Substitutions in a minibinder against a DUF3291 domain-containing protein

The target was a DUF3291 domain-containing protein from Actinomycetes.

Target sequence: MPPLPWRTKLPASPHQEYLVMASRLPLRSHRTIPRFLGLTMSVARQLEGTSGLVGYRLLAQPMRKTFWTLSAWTDRDALDAFVRTMPHLAVMGKLRTQMGPTRFTTWMAPGSALPIAWDDAMERLRRVPAPEGPASR

Starting binder: DDDDDLSPEERRKFRRKFRKFLRYLMRNANGNDLVEFDPDDFARMFAGDDDDDSAEDAKAAAKGIFFVFLLLAYPQ

Predicted complex (target, then binder):
């Protein structure tokens, strides 16, 4: 079956290169979910006016408590600006303790290759080594 | 300081909404391991069980879930 098309925020030019980010996020426990949802609502209000987001998709594995994201950005500067605009609050550190080992990867793709298929993104994520430092366990 | 993140009533509201979210995922799984979900469906689901929460608040929450997931995965 073909995957669901993602929501395009900006039209993609077939020849232009876009930055794609894929991520895998396992949850450790359901007990912290109310806190997680509360924080997402607070963060969402601060994110009005996000620019450079071309489109995104979300995938869940409910039996494995795991979520996956895909997004495409006009360039790396757009993704980096978004990340830097977000509050670097202690709440994000608390959320990270509630996750299992997370993974992400980025690559460039032409507009003609969007939306990225989940199988492609998952294969790329399988090749990512475990995060360094005090990151997820 | 950590205890001031959410009141008991806020926790109860979010727990209800999380159970609705899980029910949505299980319904749409239909025996499959993978469920793609649309943020607009998520927002609609959060908009109006038995609360006065506006549809805009629920829509912001759905978009916020994506952004928080992105930030949790992307190191800073």
């Amino acid at each position: 079956m073909p995957p669901l098309p993602w929501r395009t925020k900006l039209p993609a030019s077939p020849h232009q290169e876009y930055l794609v980010m894929a991520s895998r996020l396992p949850l450790r426990s359901h007990r912290t979910i109310p806190r997680f949802l509360g924080l997402t609502m607070s963060v969402a209000r601060q994110l009005e006016g996000t620019s450079g987001l071309v489109g995104y998709r979300l995938l869940a594995q409910p039996m494995r408590k795991t979520f996956w994201t895909l997004s495409a950005w006009t360039d790396r500067d757009a993704l980096d600006a978004f990340v830097r605009t977000m509050p670097h609050l202690a709440v994000m550190g608390k959320l990270r303790t509630q996750m299992g080992p997370t993974r992400f990867t980025t690559w460039m793709a032409p507009g003609s290759a969007l939306p990225i298929a989940w199988d492609d993104a998952m294969e790329r994520l399988r090749r990512v080594p475990a995060p360094e430092g005090p990151a997820s366990r | 300081d950590d205890d001031d993140d959410l009141s008991p009533e806020e926790r109860r509201k979010f727990r209800r909404k999380f159970r609705k979210f899980l029910r949505y995922l299980m319904r749409n799984a239909n025996g499959n391991d993978l469920v793609e979900f649309d943020p607009d469906d998520f927002a609609r689901m959060f908009a109006g069980d038995d609360d006065d929460d506006s549809a805009e608040d629920a829509k912001a929450a759905a978009k916020g879930i994506f952004f928080v997931f992105l930030l949790l995965a992307y190191p800073q």

All structures and outcomes here were computed predictions, and none was measured in an experiment.

The first step paired two binder substitutions, P39I in helix 2 and F67Y in helix 3. The variant was predicted to bind more tightly than the starting design. Isoleucine lay against target Y56, as proline had. Tyrosine kept the old ring's contacts with target L47 and F82, added G49 and L53, and formed a hydrogen bond to the backbone of T50. Its hydroxyl may have helped, but neither substitution was tested alone. Both went into the template, the best design so far, on which each new step was built.

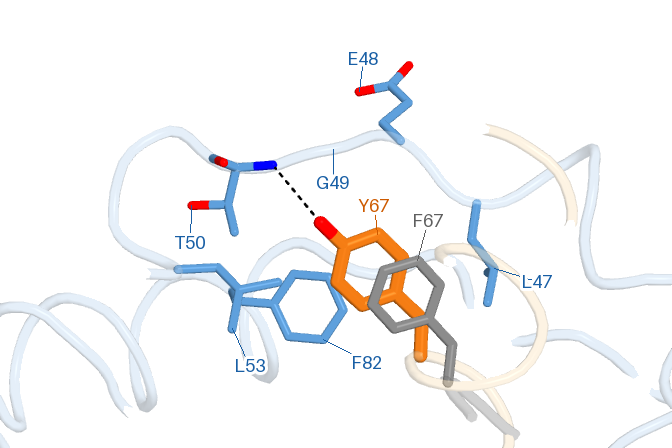
F67Y near target L47, T50, L53 and F82, with the old side chain in gray, the new one in orange and target residues in blue. Only one of the repeated predictions is pictured each time, with dashes for its possible hydrogen bonds; the text goes by what most predictions agree on, which may be fewer bonds.

Step 2 made F18W in helix 1, which was expected to strengthen the complex. Phenylalanine had touched target I33, P34 and L37, and tryptophan traded P34 for target F67. The larger ring probably spanned this hydrophobic patch better. W18 joined the template.

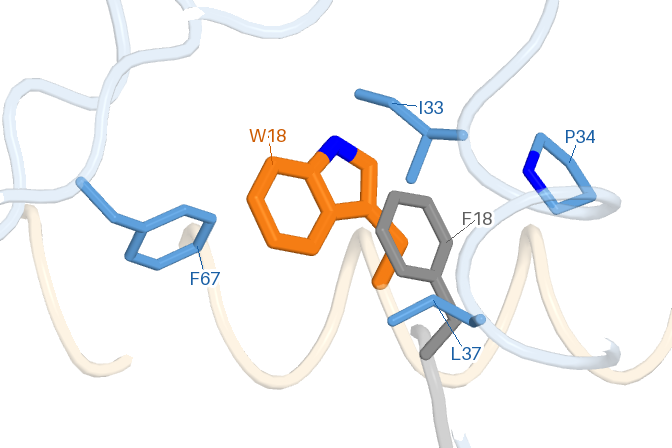
F18W beside target I33, P34, L37 and F67.

Step 3 combined L6G in the opening loop with A60I in helix 3. The variant's predicted binding fell short of the template's. Isoleucine reached target A44, R45 and E48, where alanine had only grazed A44, but glycine gave up leucine's hold on target P34, R35 and G38. Either change could have been responsible, and both were dropped.

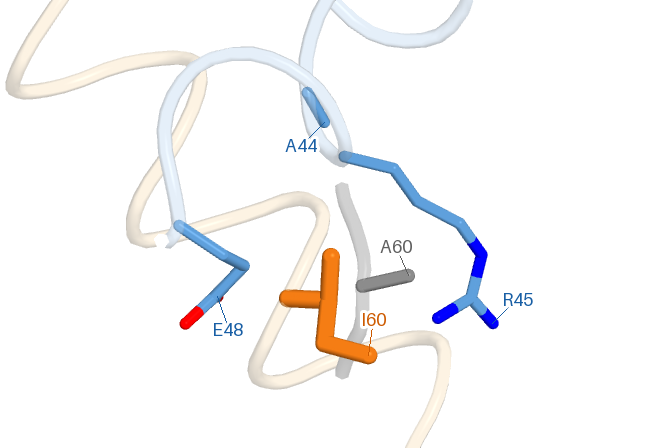
A60I beside target A44, R45 and E48.

In step 4, F66H in helix 3 was computed to be unfavorable. Phenylalanine had rested on target L53, Y56 and L58, while histidine kept only Y56. A more polar ring may have taken up room there without suiting the leucines. The template was unchanged.

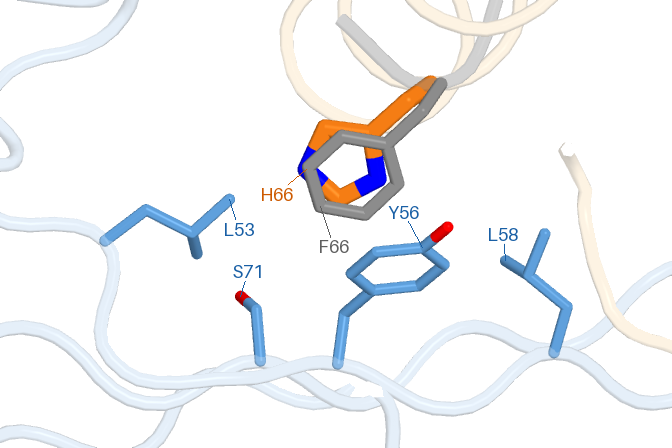
F66H with target L53, Y56, L58 and S71.

When step 5 introduced L72F in the binder's tail, the prediction was looser binding. The ring still met target M92, L95, R96 and M99 but missed F36, and neighboring binder L71 lost its backbone hydrogen bond to target R96. This suggested that shape mattered here as well as hydrophobicity. Leucine stayed.

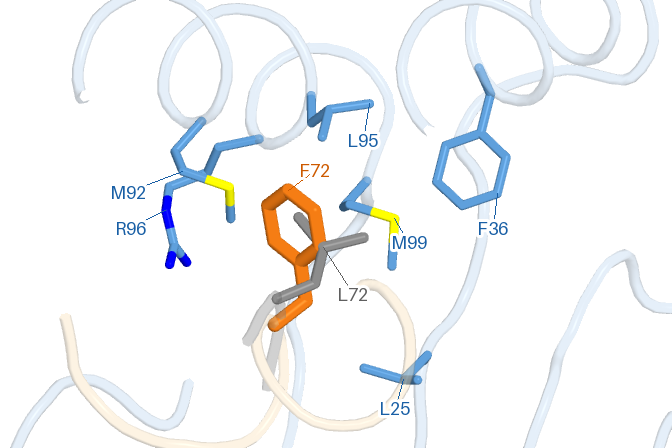
L72F among target F36, M92, L95, R96 and M99.

Step 6 put G64D in helix 3 together with L72H. The modelled complex was far weaker than the template's. Glycine had sat just within reach of target A44 and L47, and leucine in the largely nonpolar site around target M92, so both substitutions brought polar groups to greasy surroundings. The variant could not be placed reliably on the target, however, which left no new contacts to interpret. It was discarded.

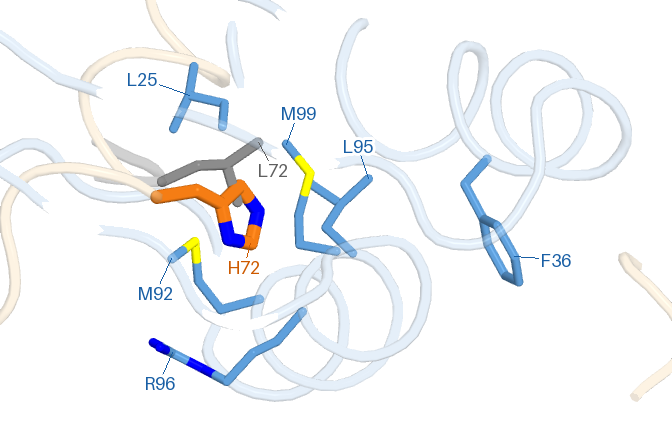
L72H with target F36, M92, L95, R96 and M99.

Step 7, F46Y in helix 2 with L70A in helix 3, was expected to weaken the complex. Tyrosine kept target M41 but lost L37, and the short alanine kept target F82 but lost W73. Thinner hydrophobic packing at either site could have accounted for the result. Neither was kept.

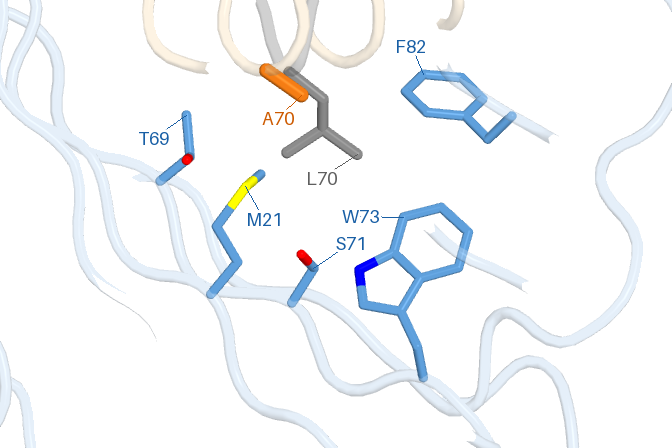
L70A near target M21, W73 and F82.

Step 8 made E36D in the loop after helix 1. Its predicted binding fell far below the template's. Glutamate had lain against target L4 and formed a salt bridge with R57, whereas aspartate touched only target L59. Next door, binder F37 lost its backbone hydrogen bond to target L58 and its contact with target F67. With the same charge but one carbon less, aspartate apparently could not reach the arginine and hold the loop in place. E36 remained.

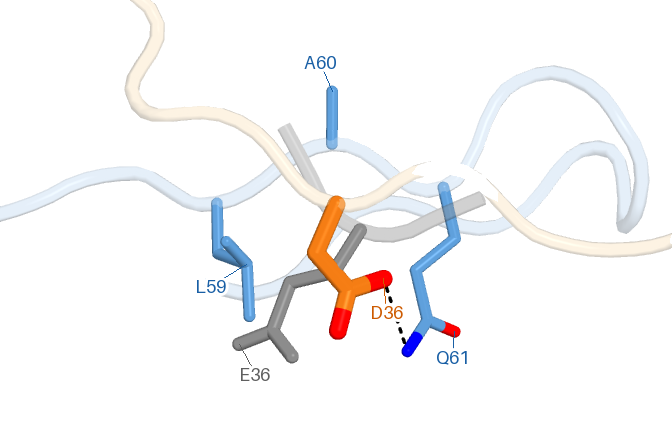
E36D near target L59, A60 and Q61, with the old binder laid onto the new pose.

In step 9, L71R at the end of helix 3 had essentially no computed effect. Leucine had contacted target L47, F82, V83 and M86. Arginine lay along target V83 and M92 and hydrogen-bonded to the backbone of M86, but it brought its positive charge near target R96. The gains and losses may have cancelled, and the template kept leucine.

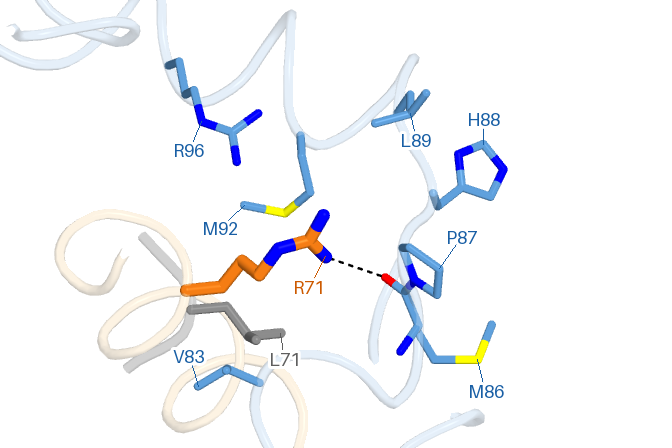
L71R among target V83, M86, M92 and R96.

With G64A in helix 3, step 10 gave tighter predicted binding. Glycine had only brushed target A44 and L47, while alanine settled against A44. Elsewhere, binder I39 gained a backbone hydrogen bond to target Y56. The methyl group plausibly filled a small gap, and alanine also favors a helix more than glycine does. A64 was carried forward.

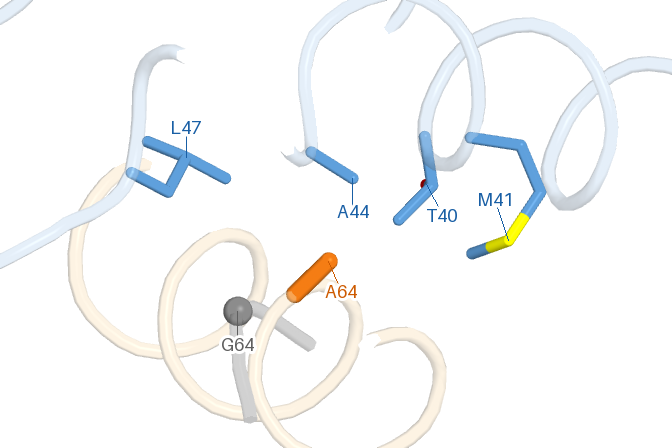
G64A facing target T40, M41, A44 and L47.

Step 11 tried L72M in the tail, and the variant was predicted to bind less tightly than the template. Methionine retained target M92, L95, R96 and M99 and added a backbone hydrogen bond to R96, yet like phenylalanine it lost target F36. Leucine's compact, branched shape seemed the better fit, and it stayed.

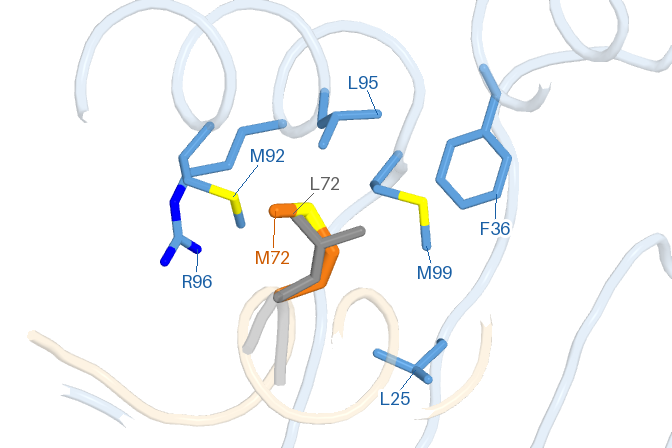
L72M among target F36, M92, L95, R96 and M99.

Step 12, V68L in helix 3, was expected to loosen the complex. Both side chains touched target F36, T40 and L95, so the direct contacts did not explain the difference. Binder A64 did lose target A44, hinting that the extra bulk nudged the helix. Valine was retained.

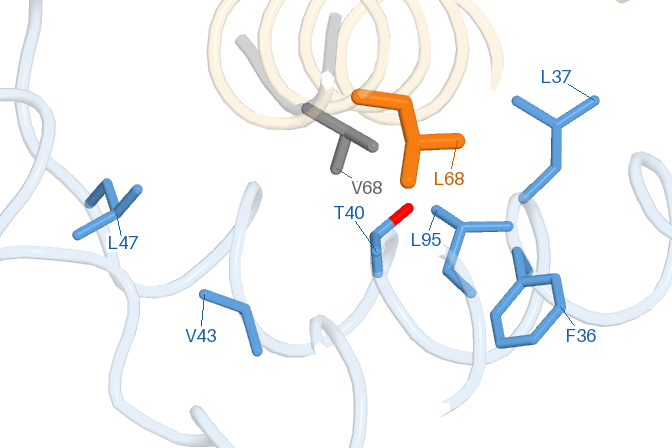
V68L beside target F36, T40 and L95.

Step 13 combined V68L with A60F on the same helix. In predicted binding, the pair underperformed the template. Phenylalanine reached target M41, A44 and R45, where alanine had no lasting contact, and leucine again met the same partners as valine. The added aromatic packing did not turn V68L into an improvement, and neither substitution was adopted.

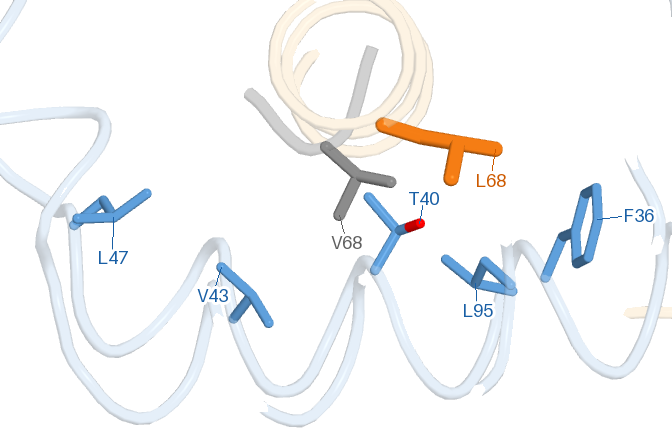
V68L with target F36, T40, V43, L47 and L95.

For step 14, L25I in helix 1, the prediction was unfavorable. Isoleucine kept leucine's contact with target P62 and added target A60, but binder V35 lost P62 and binder I39 lost its hydrogen bond to target Y56. Branching close to the backbone may have disturbed how the helix and the following loop sat. The template kept L25.

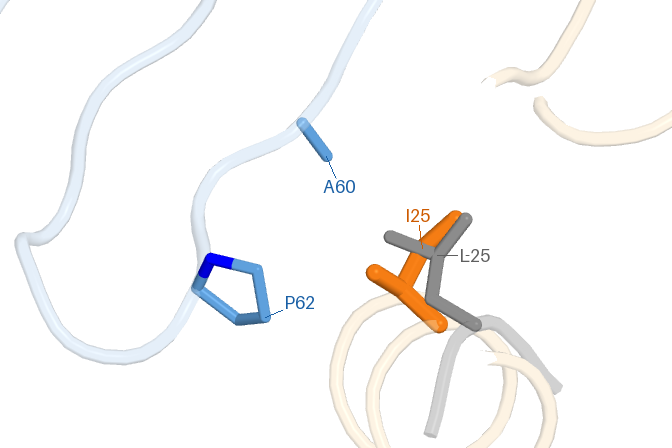
L25I beside target A60 and P62.

When step 15 introduced F14Y in helix 1, predicted binding held about steady. Either ring covered target P34, L37, G38 and M41, and the added hydroxyl found no hydrogen-bond partner on the target. The ring itself seemed to be what counted. F14 stayed in the template.

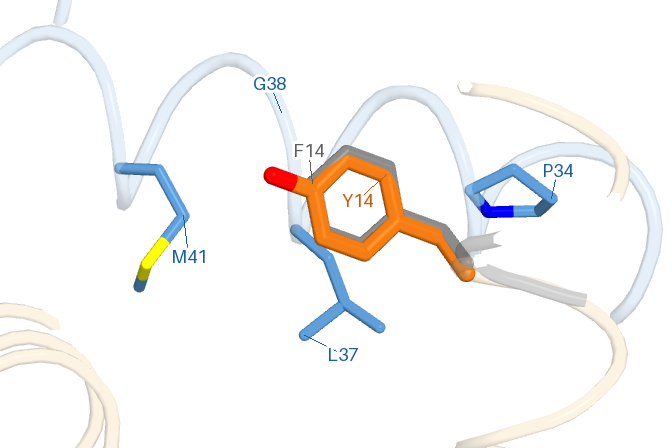
F14Y against target P34, L37, G38 and M41.

Step 16 paired L25K in helix 1 with L71Y in helix 3. The variant was modelled as binding far less tightly than the template. Lysine left target P62 and found no stable partner. Tyrosine kept target V83, M86 and M92 but lost F82 and the backbone hydrogen bond to R96. With packing lost at both sites, the cost could not be assigned to either, and the pair was set aside.

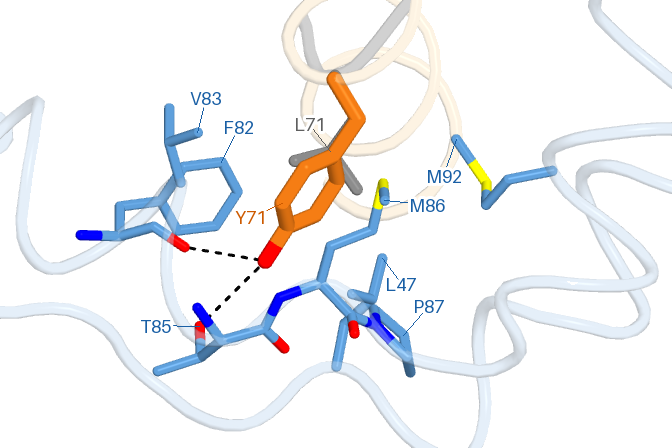
L71Y near target F82, V83, M86 and M92.

Step 17 made F66G in helix 3, which was expected to strengthen the complex. Phenylalanine had covered target L53, Y56 and L58, and glycine made no persistent contact. In the new structure, though, binder L70 occupied that same patch, binder L71 sat against target M21, W73 and L79, and binder W18 reached target L27. Removing the ring may have let the helix reseat itself, a freedom that the still bulky histidine of step 4 would not have given. G66 entered the template.

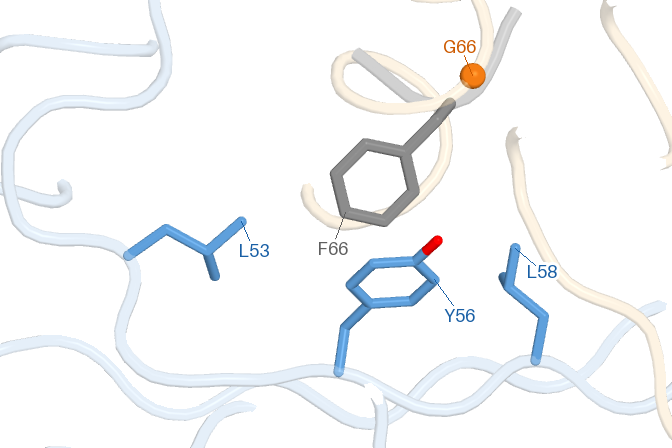
F66G beside target L53, Y56 and L58.

In step 18, M26R in helix 1 left predicted binding far behind the template's. Methionine had nestled against target P62 and M63, while arginine held on to nothing, and binder W18 lost its hydrogen bond to target H30. A charged group was probably a poor match for this nonpolar loop surface. Methionine was kept.

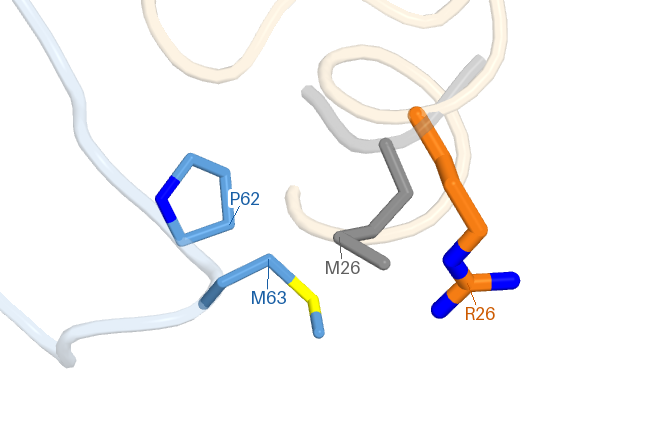
M26R beside target P62 and M63.

Step 19 applied L25I to the template that now carried G66, and it was computed to be strongly unfavorable. Leucine here touched target A60 and F67, whereas isoleucine touched A60 and P62. Binder W18 also lost target L27 and its hydrogen bond to H30. As in step 14, moving the side chain's branch appeared to unsettle contacts well beyond the site, and leucine stayed.

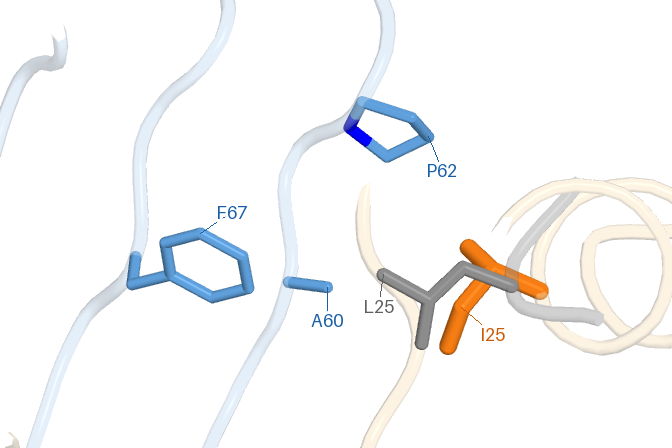
L25I with target A60, P62 and F67.

The best design overall came from step 17 and carried F18W, P39I, G64A, F66G and F67Y. It was predicted to bind far better than the start, and its interface was modelled with confidence.

Final binder: DDDDDLSPEERRKFRRKWRKFLRYLMRNANGNDLVEFDIDDFARMFAGDDDDDSAEDAKAAAKAIGYVFLLLAYPQ

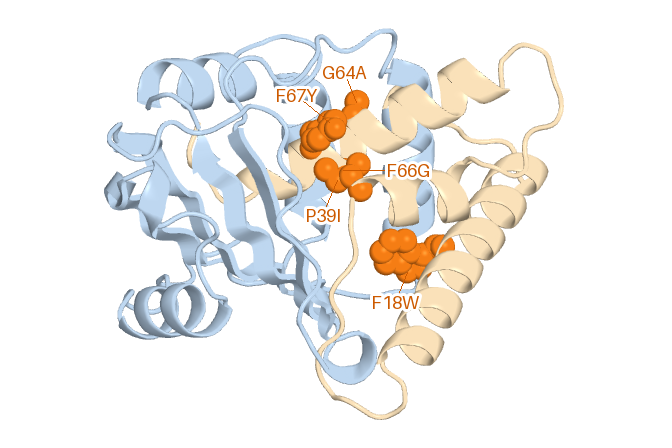
The whole final complex, with the target in pale blue, the binder in pale orange and the side chains that differ from the start as orange spheres.

Against this target, the predictions favored broad hydrophobic packing on either side of a closely fitted loop. In binder helix 1, that meant phenylalanine or tyrosine at 14, tryptophan at 18 against target I33, L37 and F67, and leucine at 25 and methionine at 26 by the target stretch from A60 to M63. In the loop, binder V35 and F37 paired their backbones with target A60 and L58, and position 36 called for glutamate's reach to target R57. Binder D33 and D38 formed salt bridges with target R64 and R7, though neither was varied.

Along binder helix 3 and the tail, the predictions favored small residues where the helix seemed to need room: alanine at 64, glycine at 66 and valine at 68. Leucines at 70, 71 and 72 filled the target's nonpolar sites, although 71 tolerated arginine in an earlier template. Isoleucine at 39 and tyrosine at 67 were supported only as a pair. The changes to avoid were shortening E36, putting a positive charge at 26, enlarging V68, and exchanging the leucines at 25 and 72 for other shapes, even hydrophobic ones.